The target is the EIIB type-3 domain of the lactose-specific EIICB component of the phosphotransferase system in Lacticaseibacillus casei. The site lies along two helical stretches and their neighboring loops and strands, including both ends of the domain.

Target sequence: EVDVLVLCAGGGTSGILANALNKLSKERGLKLSAAARAYGQDMDLIKDMNMVILAPQMESMKGNLKKITDKYGVKLVTTTGRQYIELTNNGDMALDFVESNL

The starting binder, an antibody Fv: VH: EVQLLESGGGLVQPGGSLRLSCAASGFTFSDHWMSWVRQAPGKGLEWVSSINLNGNLTYYADSVKGRFTISRDNSKNTLYLQMNSLRAEDTAVYYCARIAVGSTDDPENQDVWGQGTTVTVSS VL: QAVLTQPASLSASPGASASLTCTLRSGLSISLFRVYWYQQKPGSPPQYLLRYLSDSNKQQGSGVPSRFSGSKDASANAGILLISGLQSEDEADYYCMILQLLDLVFGGGTKLTVL

Modelled complex:
Amino acid sequence: EVDVLVLCAGGGTSGILANALNKLSKERGLKLSAAARAYGQDMDLIKDMNMVILAPQMESMKGNLKKITDKYGVKLVTTTGRQYIELTNNGDMALDFVESNL
Amino acid sequence: EVQLLESGGGLVQPGGSLRLSCAASGFTFSDHWMSWVRQAPGKGLEWVSSINLNGNLTYYADSVKGRFTISRDNSKNTLYLQMNSLRAEDTAVYYCARIAVGSTDDPENQDVWGQGTTVTVSS
Amino acid sequence: QAVLTQPASLSASPGASASLTCTLRSGLSISLFRVYWYQQKPGSPPQYLLRYLSDSNKQQGSGVPSRFSGSKDASANAGILLISGLQSEDEADYYCMILQLLDLVFGGGTKLTVL
Repeated sequence: EVDVLVLCAGGGTSGILANALNKLSKERGLKLSAAARAYGQDMDLIKDMNMVILAPQMESMKGNLKKITDKYGVKLVTTTGRQYIELTNNGDMALDFVESNL
Repeated sequence: EVQLLESGGGLVQPGGSLRLSCAASGFTFSDHWMSWVRQAPGKGLEWVSSINLNGNLTYYADSVKGRFTISRDNSKNTLYLQMNSLRAEDTAVYYCARIAVGSTDDPENQDVWGQGTTVTVSS
Repeated sequence: QAVLTQPASLSASPGASASLTCTLRSGLSISLFRVYWYQQKPGSPPQYLLRYLSDSNKQQGSGVPSRFSGSKDASANAGILLISGLQSEDEADYYCMILQLLDLVFGGGTKLTVL
């Protein structure tokens, strides 16, 4: 029911974050799913999301993405480099981040 | 000072409608999930509905789905509950609650409850 | 669908300790959930006491005395509210709650009597 997209420049860390969220969602019985995409990959997916988490390397695309996410009522959340590293390394923090920004 | 103040309760006949309001003050309303929780006389707490920060995600207990609608107006710092097709079992005190989610690092990220407003559904 | 079970009542003497349990019954592990606790006195709304995920991830509510503490009993799959040094004003109903995203799941509440 809650669909989260982690949008990155193409590195593997967005997949780690998405996998951590999905693992915790299953373990806690949540109706939450996460996916990871590089910018430009399958971008039509944004319209079906509740939240897009933007990796810090993608900061320059924030303005363009915000126009799209605002159009579809999708929450766009940016991350700092330190914050993003912490989220990829701690699934509980990743879920807390999603919950506090929903 | 953080405060939540409910209003709009009253006596209504089965099948009727009421709209509850909850005025929030003392905090950034748009930064918080909000919930309605009710308590029937002599009974425990029962979750009714929740709404996310900007109001585009809404969740309902099965007992109220299709009859109740939660909404918020962040420009007015107000939470609403539109209650339609009311039944006797909807009789309760209705609480507006700010539910703290996420990190425990912020000491101001704590749950806050209103004083409640009473809804009585009786013929 | 998560279900939290609390005993309906518990009695304890002034100065003693009370251990209030909140058992998760739906095949999910309590270790994965932040457990919220509330106190409610007659005629009043619930009051936030604390929330507990682990010893390193917990929060005492503002103004809540340190004699209230949270923990978990993994073997019973339960959250625990411990109230030490019981005082007469601790006589109240106590509710536990967990979140499944925006869904709030409450226990049925425990009436604590201080005799």

Every complex described here is modeled, and every binding outcome is a prediction drawn from those models rather than a measurement. Numbering is sequential along each chain. Binder residues carry the prefix VH or VL, and all others are the target's. Each candidate is compared with the working design, the best so far, which is initially the starting Fv.

## Candidate 1: VH 102 and VL 28

VH G102 in CDR-H3 grazes target D96, E99 and S100, while VL L28 in CDR-L1 rests against target R28. What does VH G102→A + VL L28→A do to affinity?

Predicted affinity decreases, and the binder has no reliable placement. The added methyl may crowd CDR-H3, or the shortened leucine may leave R28 uncovered, but the pair cannot be separated.

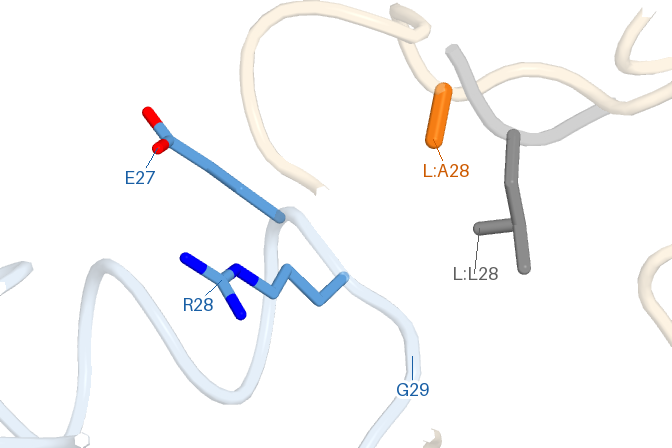
VL L28→A, with the old side chain gray, the new one orange, and target E27, R28 and G29 blue. The close-ups each come from a single predicted structure, whose polar contacts are dashed; the text counts only contacts that most of the models share.

## Candidate 2: VH 109

VH N109 in CDR-H3 makes no lasting contact with the target. True or false: VH N109→D favors binding.

False; it strongly disfavors predicted binding, and no dependable pose emerges. The contacts do not explain this, though the new charge might disturb the loop.

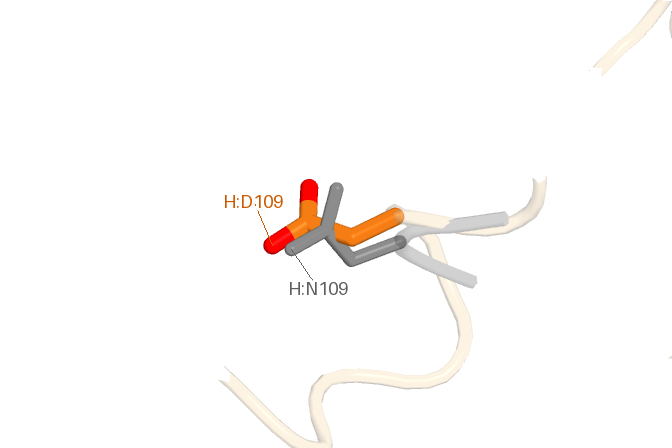
VH N109→D, with the old binder laid onto the new pose and no target residue near enough to draw.

## Candidate 3: VL 100

VL Q100 in CDR-L3 hydrogen-bonds to the backbone of target R28 and G29 and leans on target L30. True or false: VL Q100→L weakens binding.

True, predicted binding becomes far weaker, and the pose is uncertain. Leucine's side chain cannot form hydrogen bonds, which this working design seems to need here.

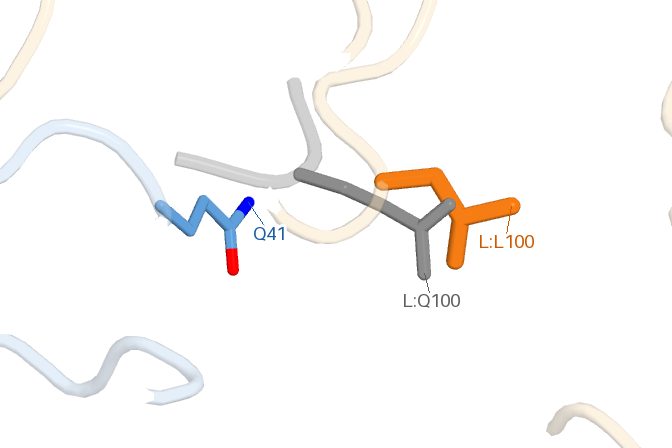
VL Q100→L near target Q41, with the old binder laid onto the new pose.

## Candidate 4: VL 100

The same glutamine, bonded to the target backbone at R28 and G29, now becomes an acid. How does VL Q100→D affect affinity?

Computed affinity falls sharply, with no convincing pose. Aspartate is shorter and lacks the amide's hydrogen-bond donor, so it probably cannot reproduce those bonds.

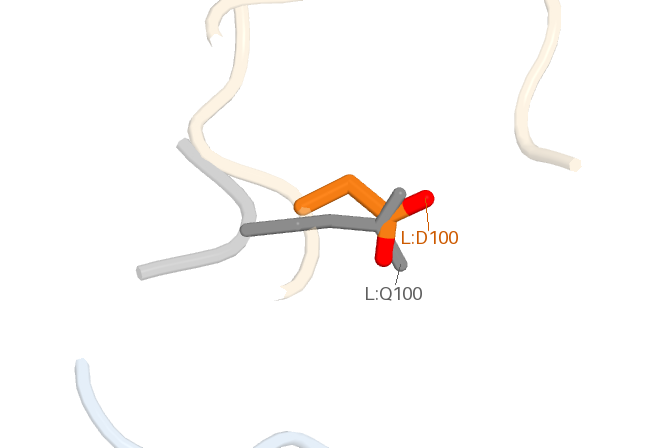
VL Q100→D, with the old binder overlaid on the new pose and no target residue in range.

## Candidate 5: VH 102

VH G102 sits just against target D96, E99 and S100. True or false: VH G102→N favors binding.

False; modeled binding is much worse, and the binder's position becomes unclear. The loop may depend on glycine's small size or backbone freedom beside this helix.

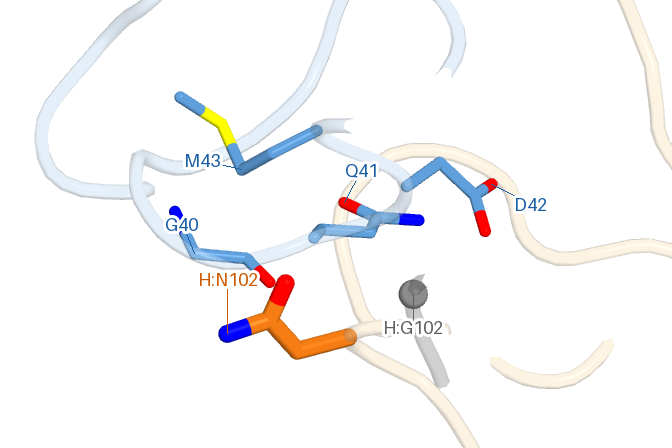
VH G102→N with target G40, Q41, D42 and M43, the old binder overlaid on the new pose.

## Candidate 6: VH 32 and VL 31

Neither VH H32 in CDR-H1 nor VL S31 in CDR-L1 touches the target consistently. True or false: VH H32→Y + VL S31→G weakens binding.

False; predicted binding barely shifts, and the pair is not kept. Neither new residue engages the target. Elsewhere, VH Y59 reaches target E1, VL L53 meets D92 and VL N57 bonds to D96, while VL L101 leaves target L30, with no apparent net benefit.

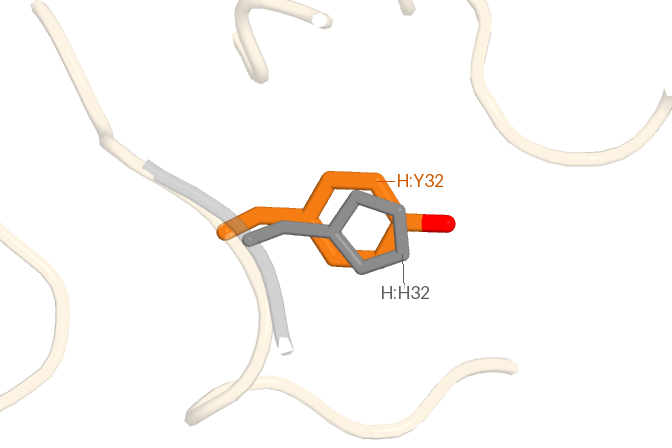
VH H32→Y, with no target residue close enough to show.

## Candidate 7: VH 57

VH L57 in CDR-H2 brushes target V2, N50 and L102. What is the effect of VH L57→P on affinity?

Predicted affinity drops steeply, leaving no trustworthy pose. Proline restricts the backbone and removes its amide hydrogen, so a distorted CDR-H2 is a likelier cause than the loss of such light contacts.

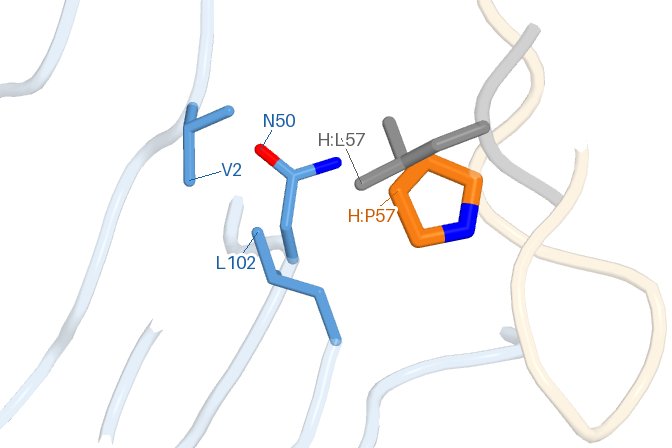
VH L57→P beside target V2, N50 and L102.

## Candidate 8: VL 32

VL L32 in CDR-L1 lies against target E27 and R28, and its backbone hydrogen-bonds to R28. True or false: VL L32→S favors binding.

True, predicted binding improves, and the mutation enters the working design. Serine keeps the E27 contact and the backbone bond but stops packing against R28. VL L53 now meets target D92, and VL R34 comes near the like-charged R28. Leucine's bulk appears unnecessary on this charged patch, and removing it may let the VL loops settle differently.

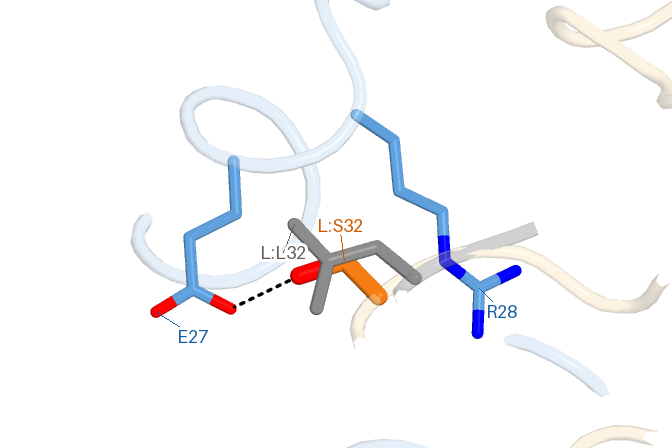
VL L32→S beside target E27 and R28.

## Candidate 9: VH 102

VH G102 now skims only target D96 and S100. True or false: VH G102→S weakens binding.

Probably true in the prediction, so glycine stays. Serine makes the same faint contacts, and VH S103 gains hydrogen bonds to D96. However, VH W33 loses its packing with target E99, VL S32 leaves E27, and VL L101 trades L30 for E99. The local gain may cost fit elsewhere.

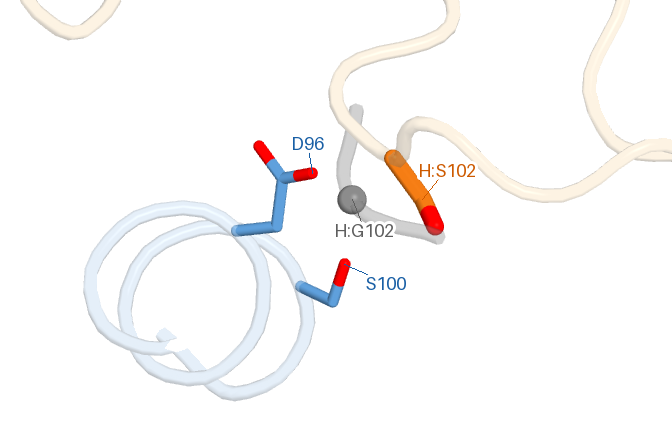
VH G102→S beside target D96 and S100.

## Candidate 10: VH 33 and VL 32

VH W33 in CDR-H1 hydrogen-bonds to the backbone of target E99 and covers E99 and L102. VL S32 contacts target E27 and R28. How does VH W33→P + VL S32→A change affinity?

Expected affinity decreases, despite some new contacts from CDR-H2 and VL L28. Alanine preserves serine's contacts, whereas proline loses the hydrogen bond and only grazes E99 and S100. Proline is the likelier cause, although this pair does not isolate it.

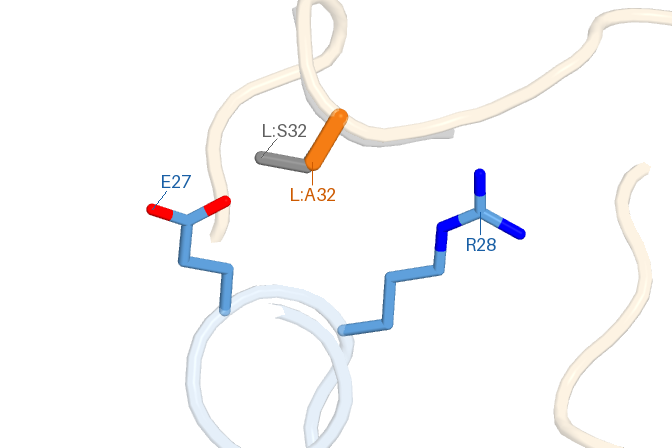
VL S32→A beside target E27 and R28.

## Candidate 11: VH 102

VH G102 lightly touches target D96 and S100. True or false: VH G102→H favors binding.

False; it disfavors computed binding. Histidine merely brushes S100, and VH W33 loses both its hydrogen bond and its packing, although VH L53 and VL L28 gain contacts. The added ring plausibly displaces the tryptophan from the target.

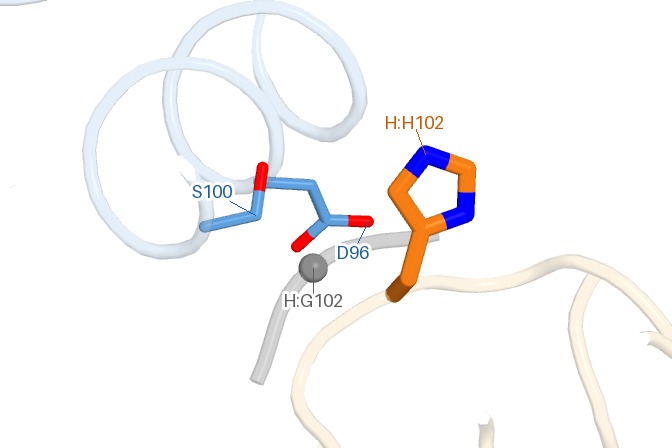
VH G102→H beside target D96 and S100.

## Candidate 12: VL 32

VL S32 touches target E27 and bonds to R28 through its own backbone. True or false: VL S32→Y weakens binding.

False; modeled binding hardly moves, and serine stays. Tyrosine keeps those contacts, reaches target L24 and hydrogen-bonds to E27. Meanwhile VH V101 leaves target E99 and VL L53 leaves D92, so gains and losses may cancel. A large polar residue evidently fits here too.

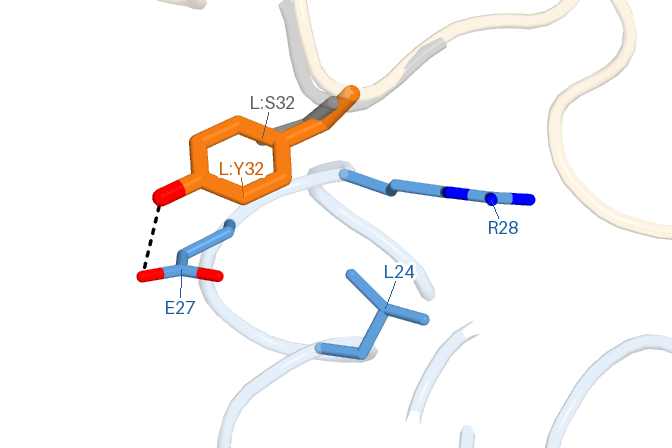
VL S32→Y beside target L24, E27 and R28.

## Candidate 13: VL 33

VL F33 in CDR-L1 presses against target R28. What does VL F33→Q do to affinity?

Predicted affinity increases, and the mutation is carried forward. Glutamine retains the packing and adds a hydrogen bond to the R28 backbone, while VL L28 settles onto target R28 and G29. A flexible amide probably suits this helix end, where backbone groups are available that a phenyl ring cannot satisfy.

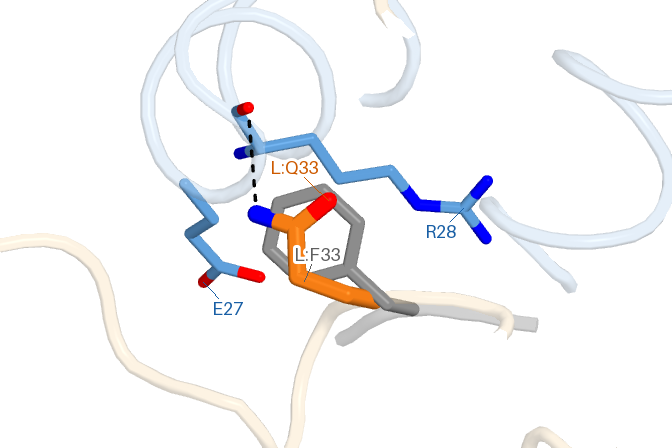
VL F33→Q beside target E27 and R28.

## Candidate 14: VH 53

VH L53 in CDR-H2 nestles against the target's last residues, N101 and L102. True or false: VH L53→T favors binding.

False; predicted binding is far poorer. Threonine hydrogen-bonds to target K75 and the L102 backbone, and its CDR-H2 neighbors gain contacts. Yet it loses N101, while VL S32 and VL Q33 lose their packing against E27 and R28. The new bonds may not repay the cost of shedding water and giving up that packing.

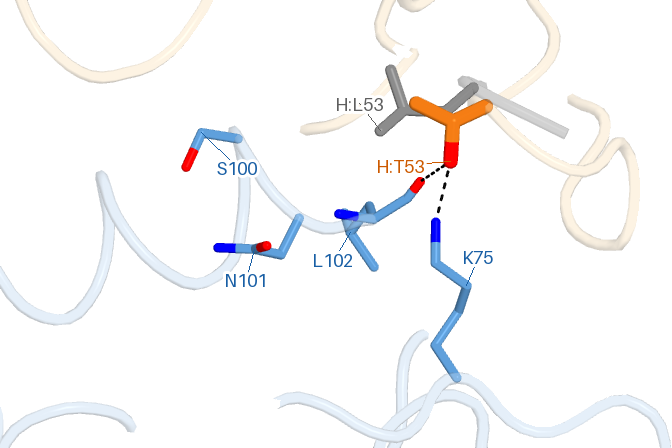
VH L53→T among target K75, S100, N101 and L102.

## Candidate 15: VH 33 and VL 100

VH W33 bonds to the target's E99 backbone and covers E99 and L102. VL Q100 now bonds only to the R28 backbone and still leans on L30. True or false: VH W33→H + VL Q100→L weakens binding.

False, predicted binding becomes slightly stronger, and both mutations are kept. Histidine preserves the E99 bond and L102 contact, leucine rests on L30, and VH V101 gains packing against target S100. Neither mutation can be credited alone. The leucine that fares badly in candidate 3 may be tolerated because VL Q33 now holds the R28 backbone.

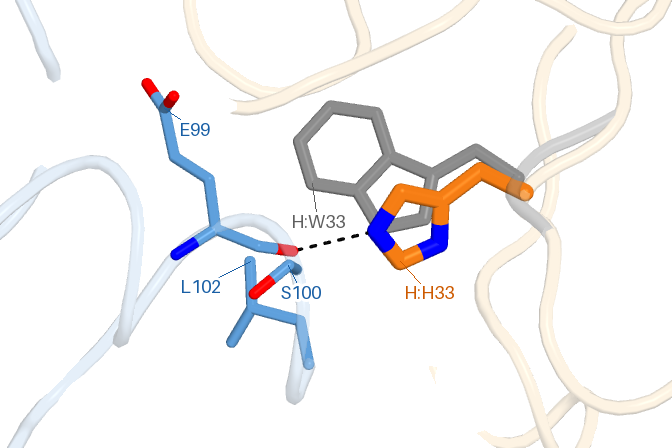
VH W33→H beside target E99, S100 and L102.

## Candidate 16: VH 103

VH S103 in CDR-H3 has a glancing contact with target D96. What is the effect of VH S103→A on affinity?

Computed affinity decreases. Alanine makes no stable contact, and VL L28 leaves target R28 and G29, though VH Y59 gains E1. The hydroxyl may help position the loop beside the acidic D96.

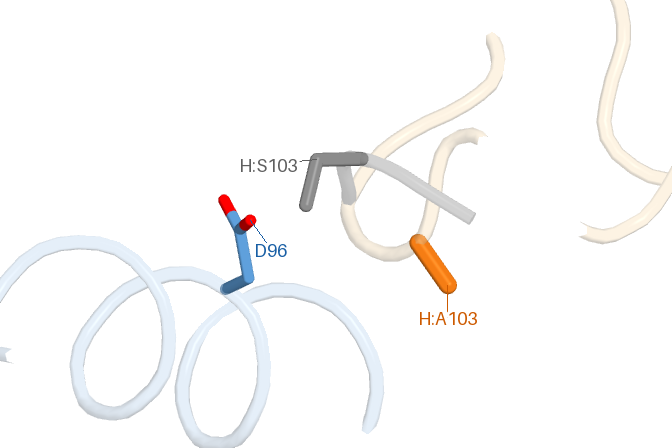
VH S103→A beside target D96.

## Candidate 17: VL 34 and VL 57

VL R34 in CDR-L1 forms a salt bridge with target D96 while lying near R28. VL N57 in CDR-L2 skirts target D92 and D96. True or false: VL R34→S + VL N57→Y favors binding.

False; the pair heavily disfavors modeled binding. Serine does not hold the target, and CDR-L1 loses packing along E27 to G29. Tyrosine lies against D96 and hydrogen-bonds to it, which may be a poor substitute for a salt bridge, although either mutation could contribute.

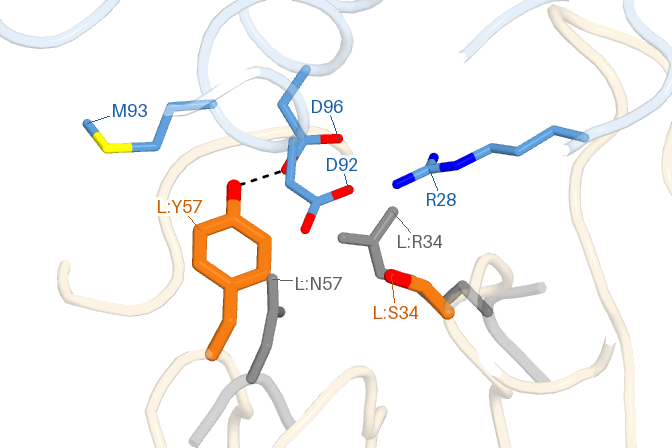
VL R34→S + VL N57→Y with target R28, D92, M93 and D96.

## Candidate 18: VH 33

VH H33 bonds to the target's E99 backbone and contacts L102. True or false: VH H33→P weakens binding.

True, predicted binding becomes weaker. Proline keeps neither interaction, and a new contact between VL L102 and target L102 apparently fails to compensate. This suggests that the position needs what tryptophan and histidine share, an aromatic ring that can donate a hydrogen bond.

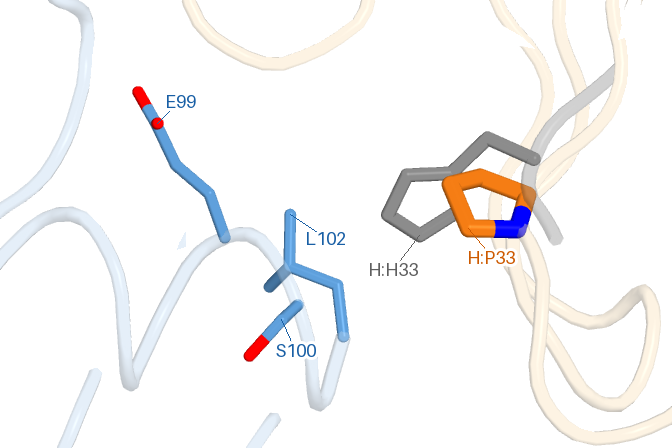
VH H33→P beside target E99, S100 and L102.

## What the target wants

The best design is candidate 15, which carries VH W33→H + VL L32→S + VL F33→Q + VL Q100→L. It is predicted to bind far better than the starting Fv, and its interface is modeled with confidence.

Final sequence: VH: EVQLLESGGGLVQPGGSLRLSCAASGFTFSDHHMSWVRQAPGKGLEWVSSINLNGNLTYYADSVKGRFTISRDNSKNTLYLQMNSLRAEDTAVYYCARIAVGSTDDPENQDVWGQGTTVTVSS VL: QAVLTQPASLSASPGASASLTCTLRSGLSISSQRVYWYQQKPGSPPQYLLRYLSDSNKQQGSGVPSRFSGSKDASANAGILLISGLQSEDEADYYCMILLLLDLVFGGGTKLTVL

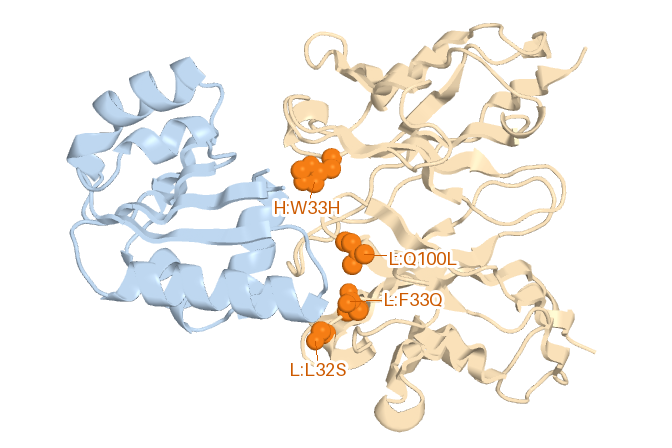
The whole final complex, with the target pale blue, the binder pale orange, and side chains that differ from the start as orange spheres.

Around target E27 to G29, the predictions favor polar residues in CDR-L1: serine at VL 32, where tyrosine does about as well, and glutamine at VL 33 to bond to the backbone, with VL L28 packing alongside. The hydrophobic patch of target V2, L30 and L32 is met by VL L101, joined at L30 by VL L100. That second leucine is favored only in the company of the other retained mutations.

Along the target's C-terminal end, the predictions favor keeping the positive VL R34 opposite D96, a hydrogen-bonding ring at VH 33 for the E99 backbone, and leucine at VH 53 against N101 and L102. VH N52 bonds to the L102 backbone, VH V101 covers E99 and S100, and VL L53 rests on D92.

The predictions also favor leaving VH G102, VH S103 and VH N109 alone, although they touch the target little or not at all. They argue against proline at VH 33 or VH 57, aspartate at VL 100 or VH 109, and extra hydrogen bonds that come at the expense of existing packing.